Target, an Ead/Ea22-like family protein from Massilia horti (possibly a single domain of it): MNEISEKRLLEIESRANRATPAPWKSYVEGRDHTSGTSFIMTGTPEQRGGDIELSGATVADQDFIASARQDVVDLVNEVRRLRAMQNKV

Starting binder, a nanobody (VHH): QVQLQESGGGLVQAGGSLRLSCAASGTLSRIVSMGWYRQAPGKEREFVATIRIYGGPKYADSVKGRFTISRDNAKNTVYLQMNSLKPEDTAVYYCAVVQFSPRPPEKLESYWGQGTQVTVSS

Here is the predicted structure of the unmutated complex.
Amino acid sequence: MNEISEKRLLEIESRANRATPAPWKSYVEGRDHTSGTSFIMTGTPEQRGGDIELSGATVADQDFIASARQDVVDLVNEVRRLRAMQNKV
Amino acid sequence: QVQLQESGGGLVQAGGSLRLSCAASGTLSRIVSMGWYRQAPGKEREFVATIRIYGGPKYADSVKGRFTISRDNAKNTVYLQMNSLKPEDTAVYYCAVVQFSPRPPEKLESYWGQGTQVTVSS
Repeated sequence: MNEISEKRLLEIESRANRATPAPWKSYVEGRDHTSGTSFIMTGTPEQRGGDIELSGATVADQDFIASARQDVVDLVNEVRRLRAMQNKV
Repeated sequence: QVQLQESGGGLVQAGGSLRLSCAASGTLSRIVSMGWYRQAPGKEREFVATIRIYGGPKYADSVKGRFTISRDNAKNTVYLQMNSLKPEDTAVYYCAVVQFSPRPPEKLESYWGQGTQVTVSS
């Protein structure tokens, strides 16, 4: 079983850094509001980024994609933290 | 509070055009979207089109290519240009606005107009 290489971690981090900054939050019509289609908000209510619309996605897909914005960053950081503790060579 | 004033409905022959307007007033500090839904007799209300402030327009498949949604930022007004109208487009058309509540905790609030009748004769 191969570990995620440092090169791959850098590639993952690079894609995350080029994407629209956190936070991302999923809003679903019929769950979170009644009249304005489903979308992912980027930014905060006070400092909005562009909304993301998903065609063909389920509610679970949209929720996952929105959550992945921060989850990917957190996981990369955790892998690096754990590797630093282990003094990987 | 948000108040919505719809206009532009009426009777039109198949193949014709109408332009609906909806003016929003009141406390409009953080609007998410403005859009249109419709309800035909004996049917559930259905999505027609929406335009998000920080996104683009979205249309129901049944109206793509025939309807165009637009917004006048200065007037807080949303328009629906309806072309190539069909008898199946006959419905009451409702304007809808979604915004964040003006005070914490910030939640999405939906506001609905009273509706304007569109009737397309064959």

The site combined strand residues of the target, including Y27, F39, M41 and D51, with loops bearing H33 to T37, P45 to R48, and E53. In the starting nanobody, CDR1 and CDR3 lay against its aromatic and nonpolar groups, CDR2 reached the acidic D51 and E53, and the framework joined in around T34 and S35. Residues were numbered sequentially along each chain, without an antibody numbering scheme. All structures and binding changes were computed, and none was measured in the laboratory.

## Mutant 1: T50M + E106W

Were the starting binder to take on T50M + E106W, the predicted result would be improved binding. In CDR3, E106 had sat near the target's E46, a like charge. Tryptophan removed that clash and rested against P45 and E46. In CDR2, methionine kept the contact of T50 with the target's T37 and extended it to G36. Relief of repulsion and added nonpolar contact were both plausible causes, and the pair became the current lead.

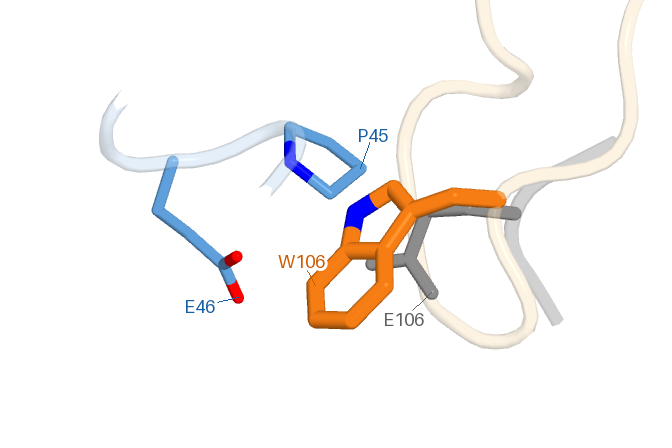
E106W beside target P45 and E46, with the old side chain in gray, the new one in orange and target residues in blue. Dashes in these pictures mark polar contacts in a single prediction; the discussion ignores those that don't recur across predictions.

## Mutant 2: R52H + V98Y

Computationally, the binder carrying R52H + V98Y bound far less favorably than the current lead, and it could not be placed reliably on the target. R52, in CDR2, had formed salt bridges with the target's D51 and E53, hydrogen-bonded to T37 and the G36 backbone, and lain against F39. Histidine, shorter and mostly neutral, was unlikely to do the same. Tyrosine might also have crowded the target's S35, which V98 of CDR3 had touched.

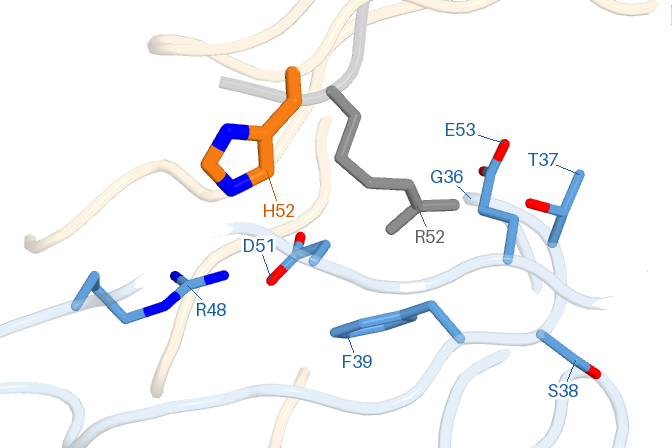
R52H laid onto the earlier design's pose, near target G36, T37, F39, D51 and E53.

## Mutant 3: R52I

The R52I variant was set against the current lead, and its predicted binding was far inferior. No dependable arrangement of the complex emerged. Isoleucine offered neither charge for the target's acidic pair nor a side-chain hydrogen-bond donor for G36 and T37. This lone mutation showed how heavily the modelled interface depended on R52.

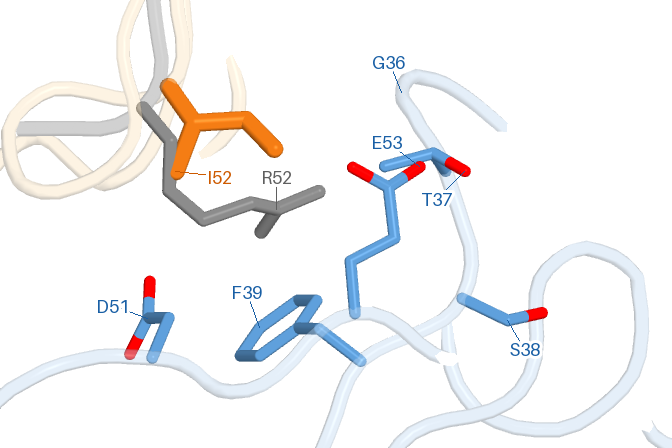
R52I with target G36, T37, F39, D51 and E53.

## Mutant 4: R30K + R52T

R30K + R52T seemed to diminish predicted affinity severely, again leaving the binding geometry uncertain. In CDR1, R30 had touched the target's P45 and E46 and hydrogen-bonded to the P45 backbone. Lysine preserved its charge, whereas threonine at 52 gave up both charge and reach, making it the likelier cause.

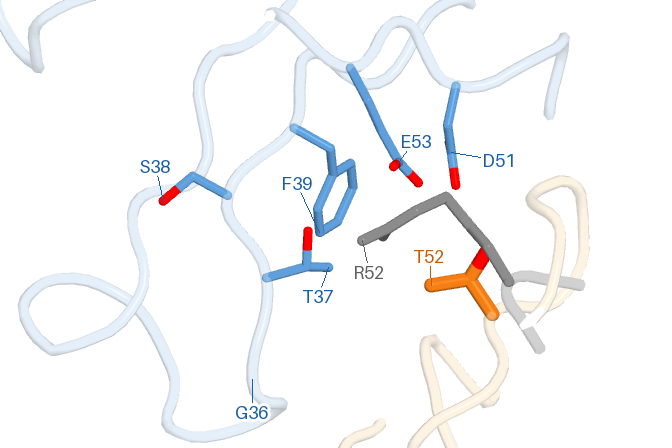
R52T with target G36, T37, F39, D51 and E53.

## Mutant 5: S33D + Y54K

Following S33D + Y54K, the modelled complex showed impaired binding. In CDR2, lysine retained the tyrosine's contact with the target's R48 and its main-chain hydrogen bond to D51. In CDR1, aspartate only grazed the target, as serine had. Elsewhere, the binder's Y37 lost its hydrogen bond to E29, and F47 and M50 drew away from T37. A carboxylate at 33 may have unsettled this region, although its effect was not separated from that of Y54K.

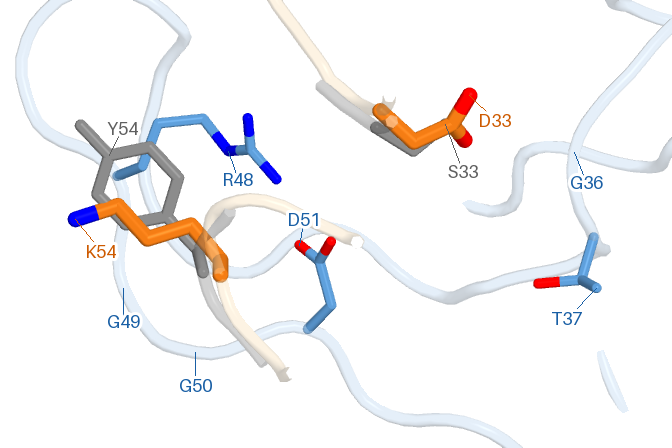
Y54K and S33D with target G36, T37, R48, G49, G50 and D51.

## Mutant 6: P57I + F100I

In the P57I + F100I variant, predicted recognition of the target was better. At CDR3 position 100, isoleucine kept the phenylalanine's contacts with the target's M41 and P45 and exchanged Y27 for R48. The binder's W106 gained a backbone hydrogen bond to Y27, suggesting that a smaller nonpolar residue let the loop settle differently. Position 57, in CDR2, made no lasting contact before or after, though an indirect effect remained possible. Both mutations entered the current lead.

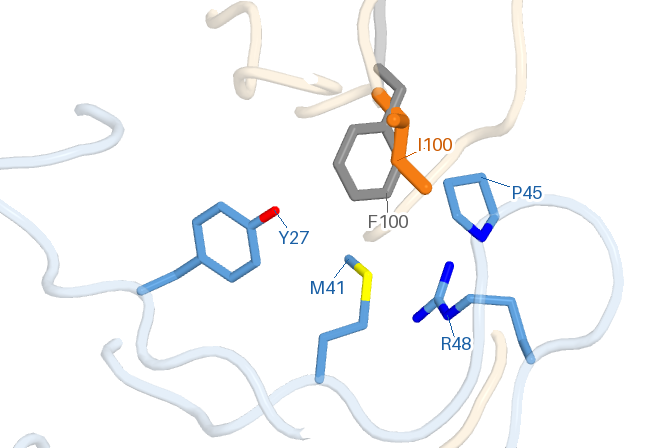
F100I with target Y27, M41, P45 and R48.

## Mutant 7: R30L + V98Q

Were the current lead to acquire R30L + V98Q, a loss of binding would be expected. Leucine still touched the target's P45 but gave up the hydrogen bond to its backbone and the contact with E46. Glutamine replaced valine's nonpolar contact with H33 by hydrogen bonds to H33 and the S35 backbone, while the binder's W112 lost its packing against T34. The new bonds may not have repaid the cost of taking an amide out of water.

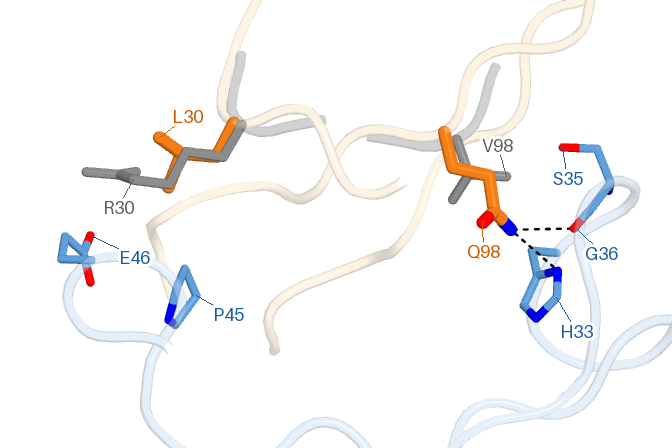
V98Q and R30L with target H33, S35, G36, P45 and E46.

## Mutant 8: R30I + Y54R

Computationally, the binder carrying R30I + Y54R bound comparably to the current lead, which was retained. Isoleucine, like leucine, kept only the contact with the target's P45. Arginine at 54 preserved the main-chain bond to D51, added hydrogen bonds to the backbone of R48 and G49, and lay along G49 and G50. Either the gains offset the losses, or neither side chain mattered greatly.

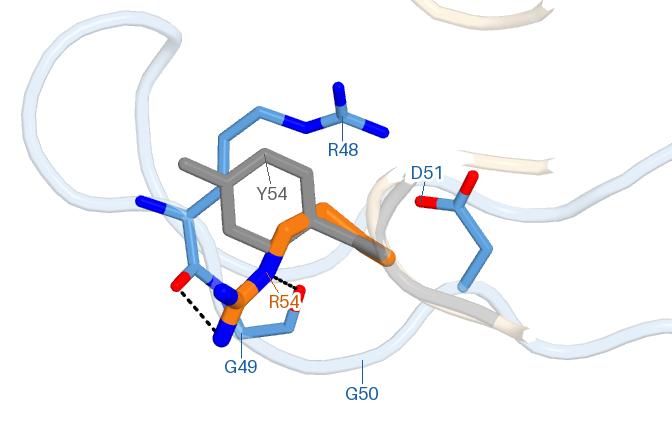
Y54R with target R48, G49, G50 and D51.

## Mutant 9: I31L + I100T

Set against the current lead, the I31L + I100T variant proved far inferior in predicted binding. CDR1 position 31 merely brushed the target's R48 with either side chain. Threonine at 100 still met P45 but lost M41 and R48, and the binder's R30 lost its hydrogen bond to P45. A small polar residue was probably a poor cover for the nonpolar M41 surface, though I31L may have contributed.

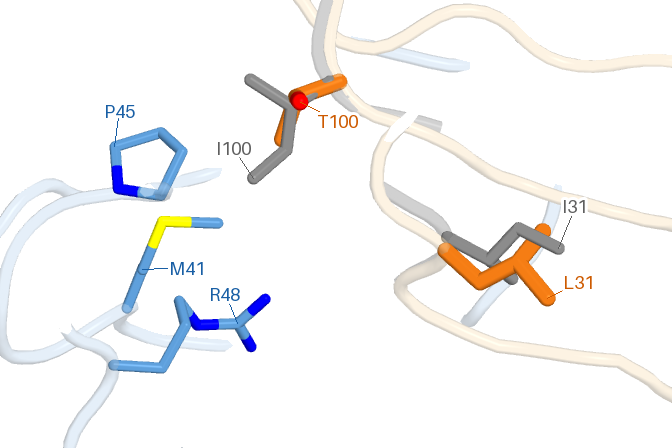
I100T and I31L with target M41, P45 and R48.

## Mutant 10: P104E

P104E seemed to enhance predicted affinity. Neither residue at this CDR3 position held a steady contact with the target, so direct interactions did not explain the gain. Nearby, however, the binder's P105 came to rest on P45 and W106 reached P23 and K25, while I100 left R48. Releasing the proline's backbone constraint may have allowed a better loop fit. P104E joined the current lead.

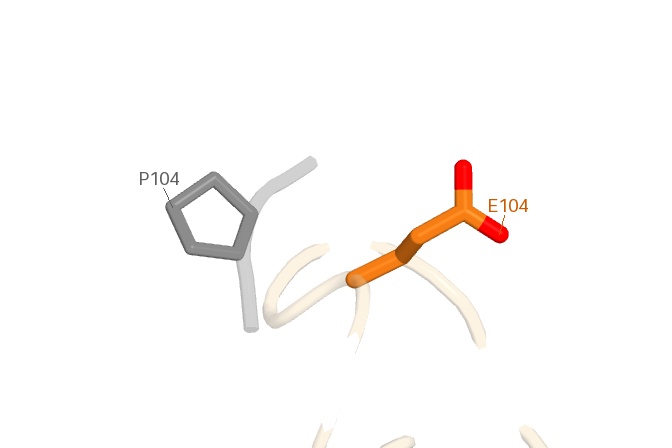
P104E, with no target residue close enough to be drawn.

## Mutant 11: S33F + L108A

Following S33F + L108A, predicted binding was impaired. L108 of CDR3 had nestled among the target's aromatic Y27, H33 and F39, and alanine reached only Y27. Phenylalanine at binder position 33 made new contacts with H33, S35 and G36, but the hydrogen bond from the binder's Y37 to E29 disappeared, as it had in the mutant containing S33D. An underfilled aromatic patch and crowding at 33 were both possible causes.

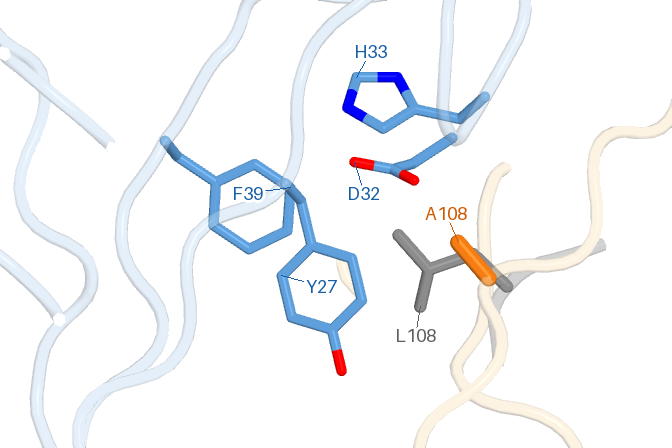
L108A with target Y27, D32, H33 and F39.

## Mutant 12: I100L + P105A

In the I100L + P105A variant, modelled recognition of the target was essentially intact, and the current lead stayed. Leucine covered the target's M41 and P45 as isoleucine had, suggesting that size and nonpolar character mattered more than branching. Alanine at 105 retained only a glancing contact with P45, at no evident net cost.

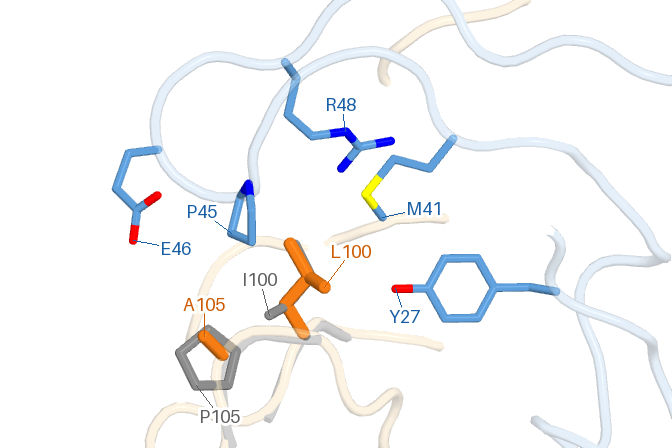
I100L and P105A with target Y27, M41, P45, E46 and R48.

## Mutant 13: R52F + I100F

Were the current lead to take on R52F + I100F, the predicted result would be a large loss of binding. Phenylalanine at 52 lay against the target's F39 and E53 but made none of arginine's hydrogen bonds or salt bridges. At 100, it kept M41 and P45 and added R48. Since earlier leads had accommodated F100, most of the loss probably arose at 52, where bulk could not stand in for polar bonding.

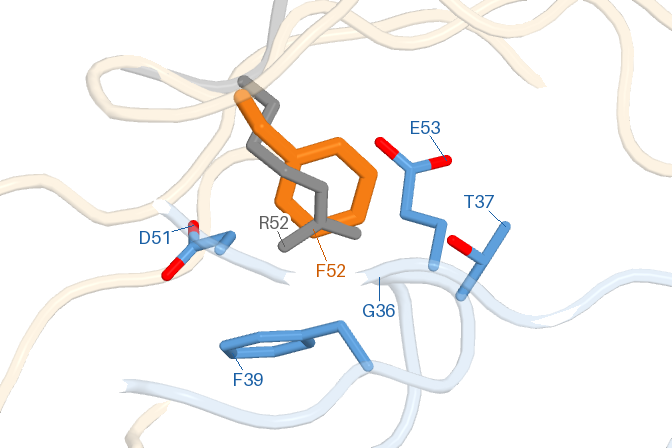
R52F with target G36, T37, F39, D51 and E53.

## Mutant 14: R52K + A96P

Computationally, the binder carrying R52K + A96P compared unfavorably with the current lead. Lysine preserved the hydrogen bonds to the target's G36 and T37 and the salt bridge to E53, but lost the bridge to D51. The setback was milder than with the preceding replacements of R52, consistent with a need for positive charge that arginine's broad guanidinium group met best. Proline at 96, at the base of CDR3, pressed closer to S35 than alanine had and may also have strained the backbone.

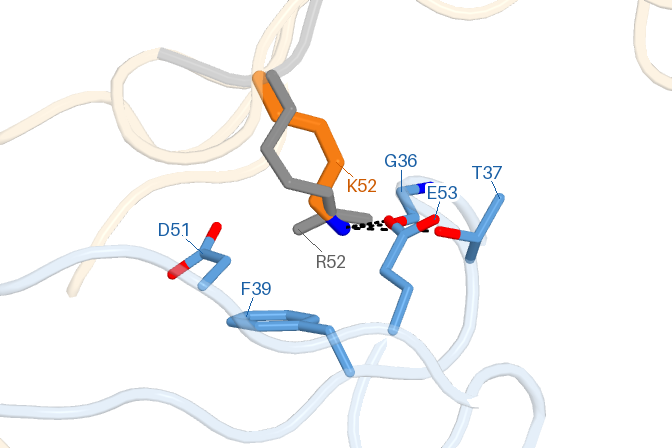
R52K with target G36, T37, F39, D51 and E53.

## Mutant 15: L108R

When the L108R variant was set against the current lead, its predicted binding was far inferior, and its position on the target was unresolved. Although arginine can stack on aromatic rings, a long, charged side chain apparently did not suit the space that leucine had filled among Y27, H33 and F39.

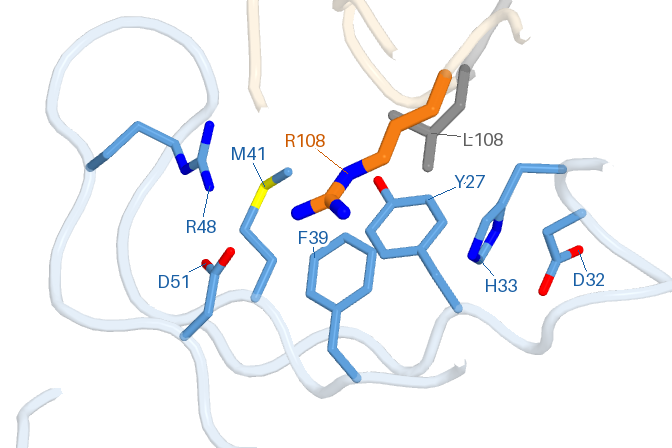
L108R laid onto the earlier design's pose, near target Y27, D32, H33, F39 and M41.

## Mutant 16: L108T

L108T seemed to diminish predicted affinity. Threonine kept the contact with the target's Y27 and formed hydrogen bonds to H33 and the D32 backbone, but lost leucine's packing against H33 and F39. Together with the alanine and arginine mutants, this suggested that the patch rewarded nonpolar filling more than added polar bonds.

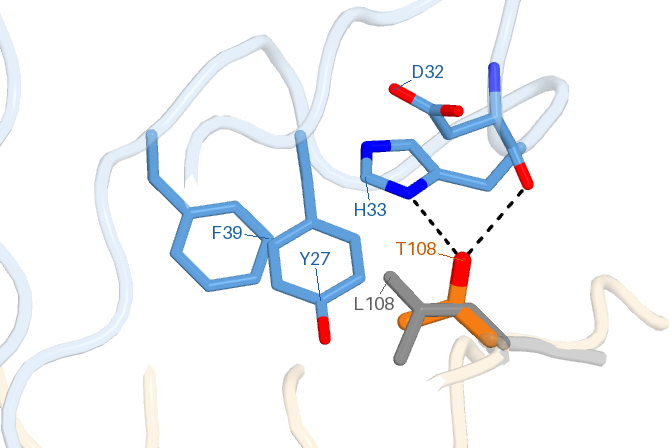
L108T with target Y27, D32, H33 and F39.

## Mutant 17: W106F

Following W106F, the complex showed about the same predicted binding, and the current lead kept tryptophan. Phenylalanine reproduced the contacts with the target's P23, K25, T44 and P45, along with the backbone hydrogen bond to Y27, although the binder's P105 slipped off P45. The smaller aromatic ring appeared sufficient.

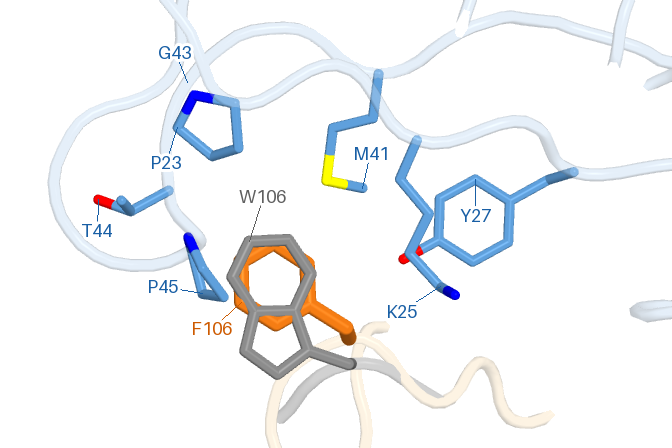
W106F with target P23, K25, Y27, T44 and P45.

## Mutant 18: Y54E + V98T

In the Y54E + V98T variant, predicted recognition was about equal to that of the current lead, which stood. Glutamate lost the target's G49 but kept R48 and the main-chain bond to D51, a bond that tyrosine, lysine and arginine had all supported. Threonine, close to valine in shape, stayed against H33 and added hydrogen bonds to S35, with no net benefit from the pair.

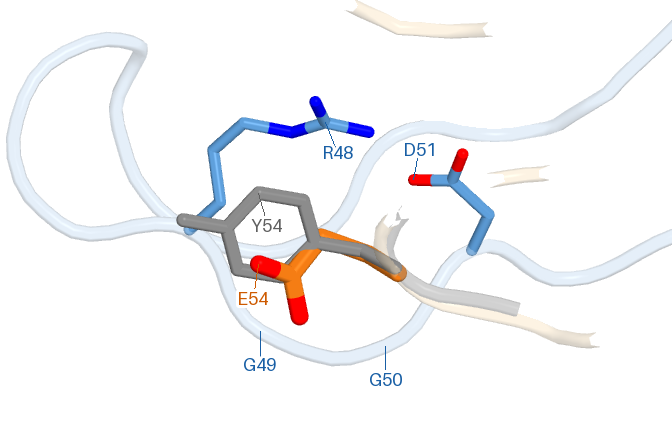
Y54E with target R48, G49, G50 and D51.

## Mutant 19: R52N

Were the current lead to acquire R52N, a severe loss of binding would be expected. Asparagine made no lasting contact with the target, and the damage spread: the binder's Y54 lost its main-chain bond to D51, M50 left G36, and I100 left M41. A short, neutral amide apparently could not hold the surrounding interface in place.

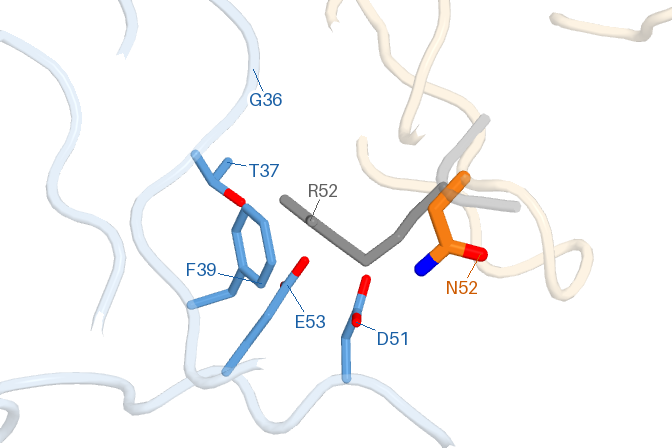
R52N with target G36, T37, F39, D51 and E53.

## The final design

The best design was mutant 10, carrying T50M + P57I + F100I + P104E + E106W. It was predicted to bind far better than the starting nanobody, through a confidently modelled interface.

Final sequence: QVQLQESGGGLVQAGGSLRLSCAASGTLSRIVSMGWYRQAPGKEREFVAMIRIYGGIKYADSVKGRFTISRDNAKNTVYLQMNSLKPEDTAVYYCAVVQISPREPWKLESYWGQGTQVTVSS

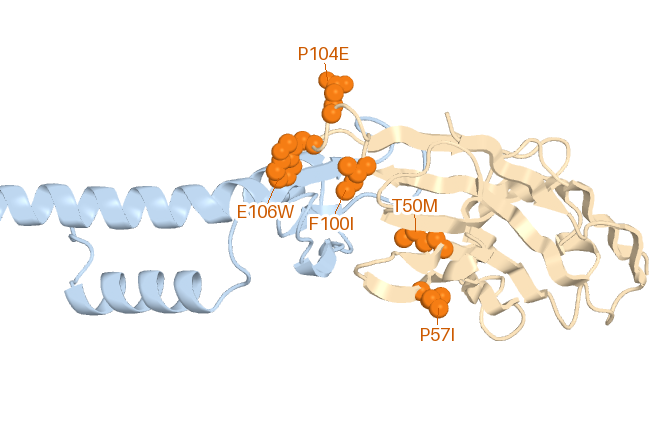
The whole final complex, with the target in pale blue, the binder in pale orange and the side chains that differ from the start as orange spheres.

The predictions favored, above all, arginine at binder position 52, bridging the target's D51 and E53 and hydrogen-bonding to G36 and T37. Around it they favored nonpolar side chains: leucine at 108 among Y27, H33 and F39, isoleucine or leucine at 100 over M41 and P45, and tryptophan or phenylalanine at 106 against P23, K25, T44 and P45. Glutamate was preferred to proline at 104, probably through loop shape, while M50 and I57 were only ever introduced alongside other mutations. Position 98 accommodated compact valine or threonine, and 54, which bonded through its backbone, appeared permissive.

The clearest things to avoid were replacing R52 and putting a charged or small polar residue at 108. Evidence from paired mutations also argued against a small polar residue at 100, longer side chains at 98, a bulky or acidic residue at binder position 33, and an acid at 106 facing the target's E46.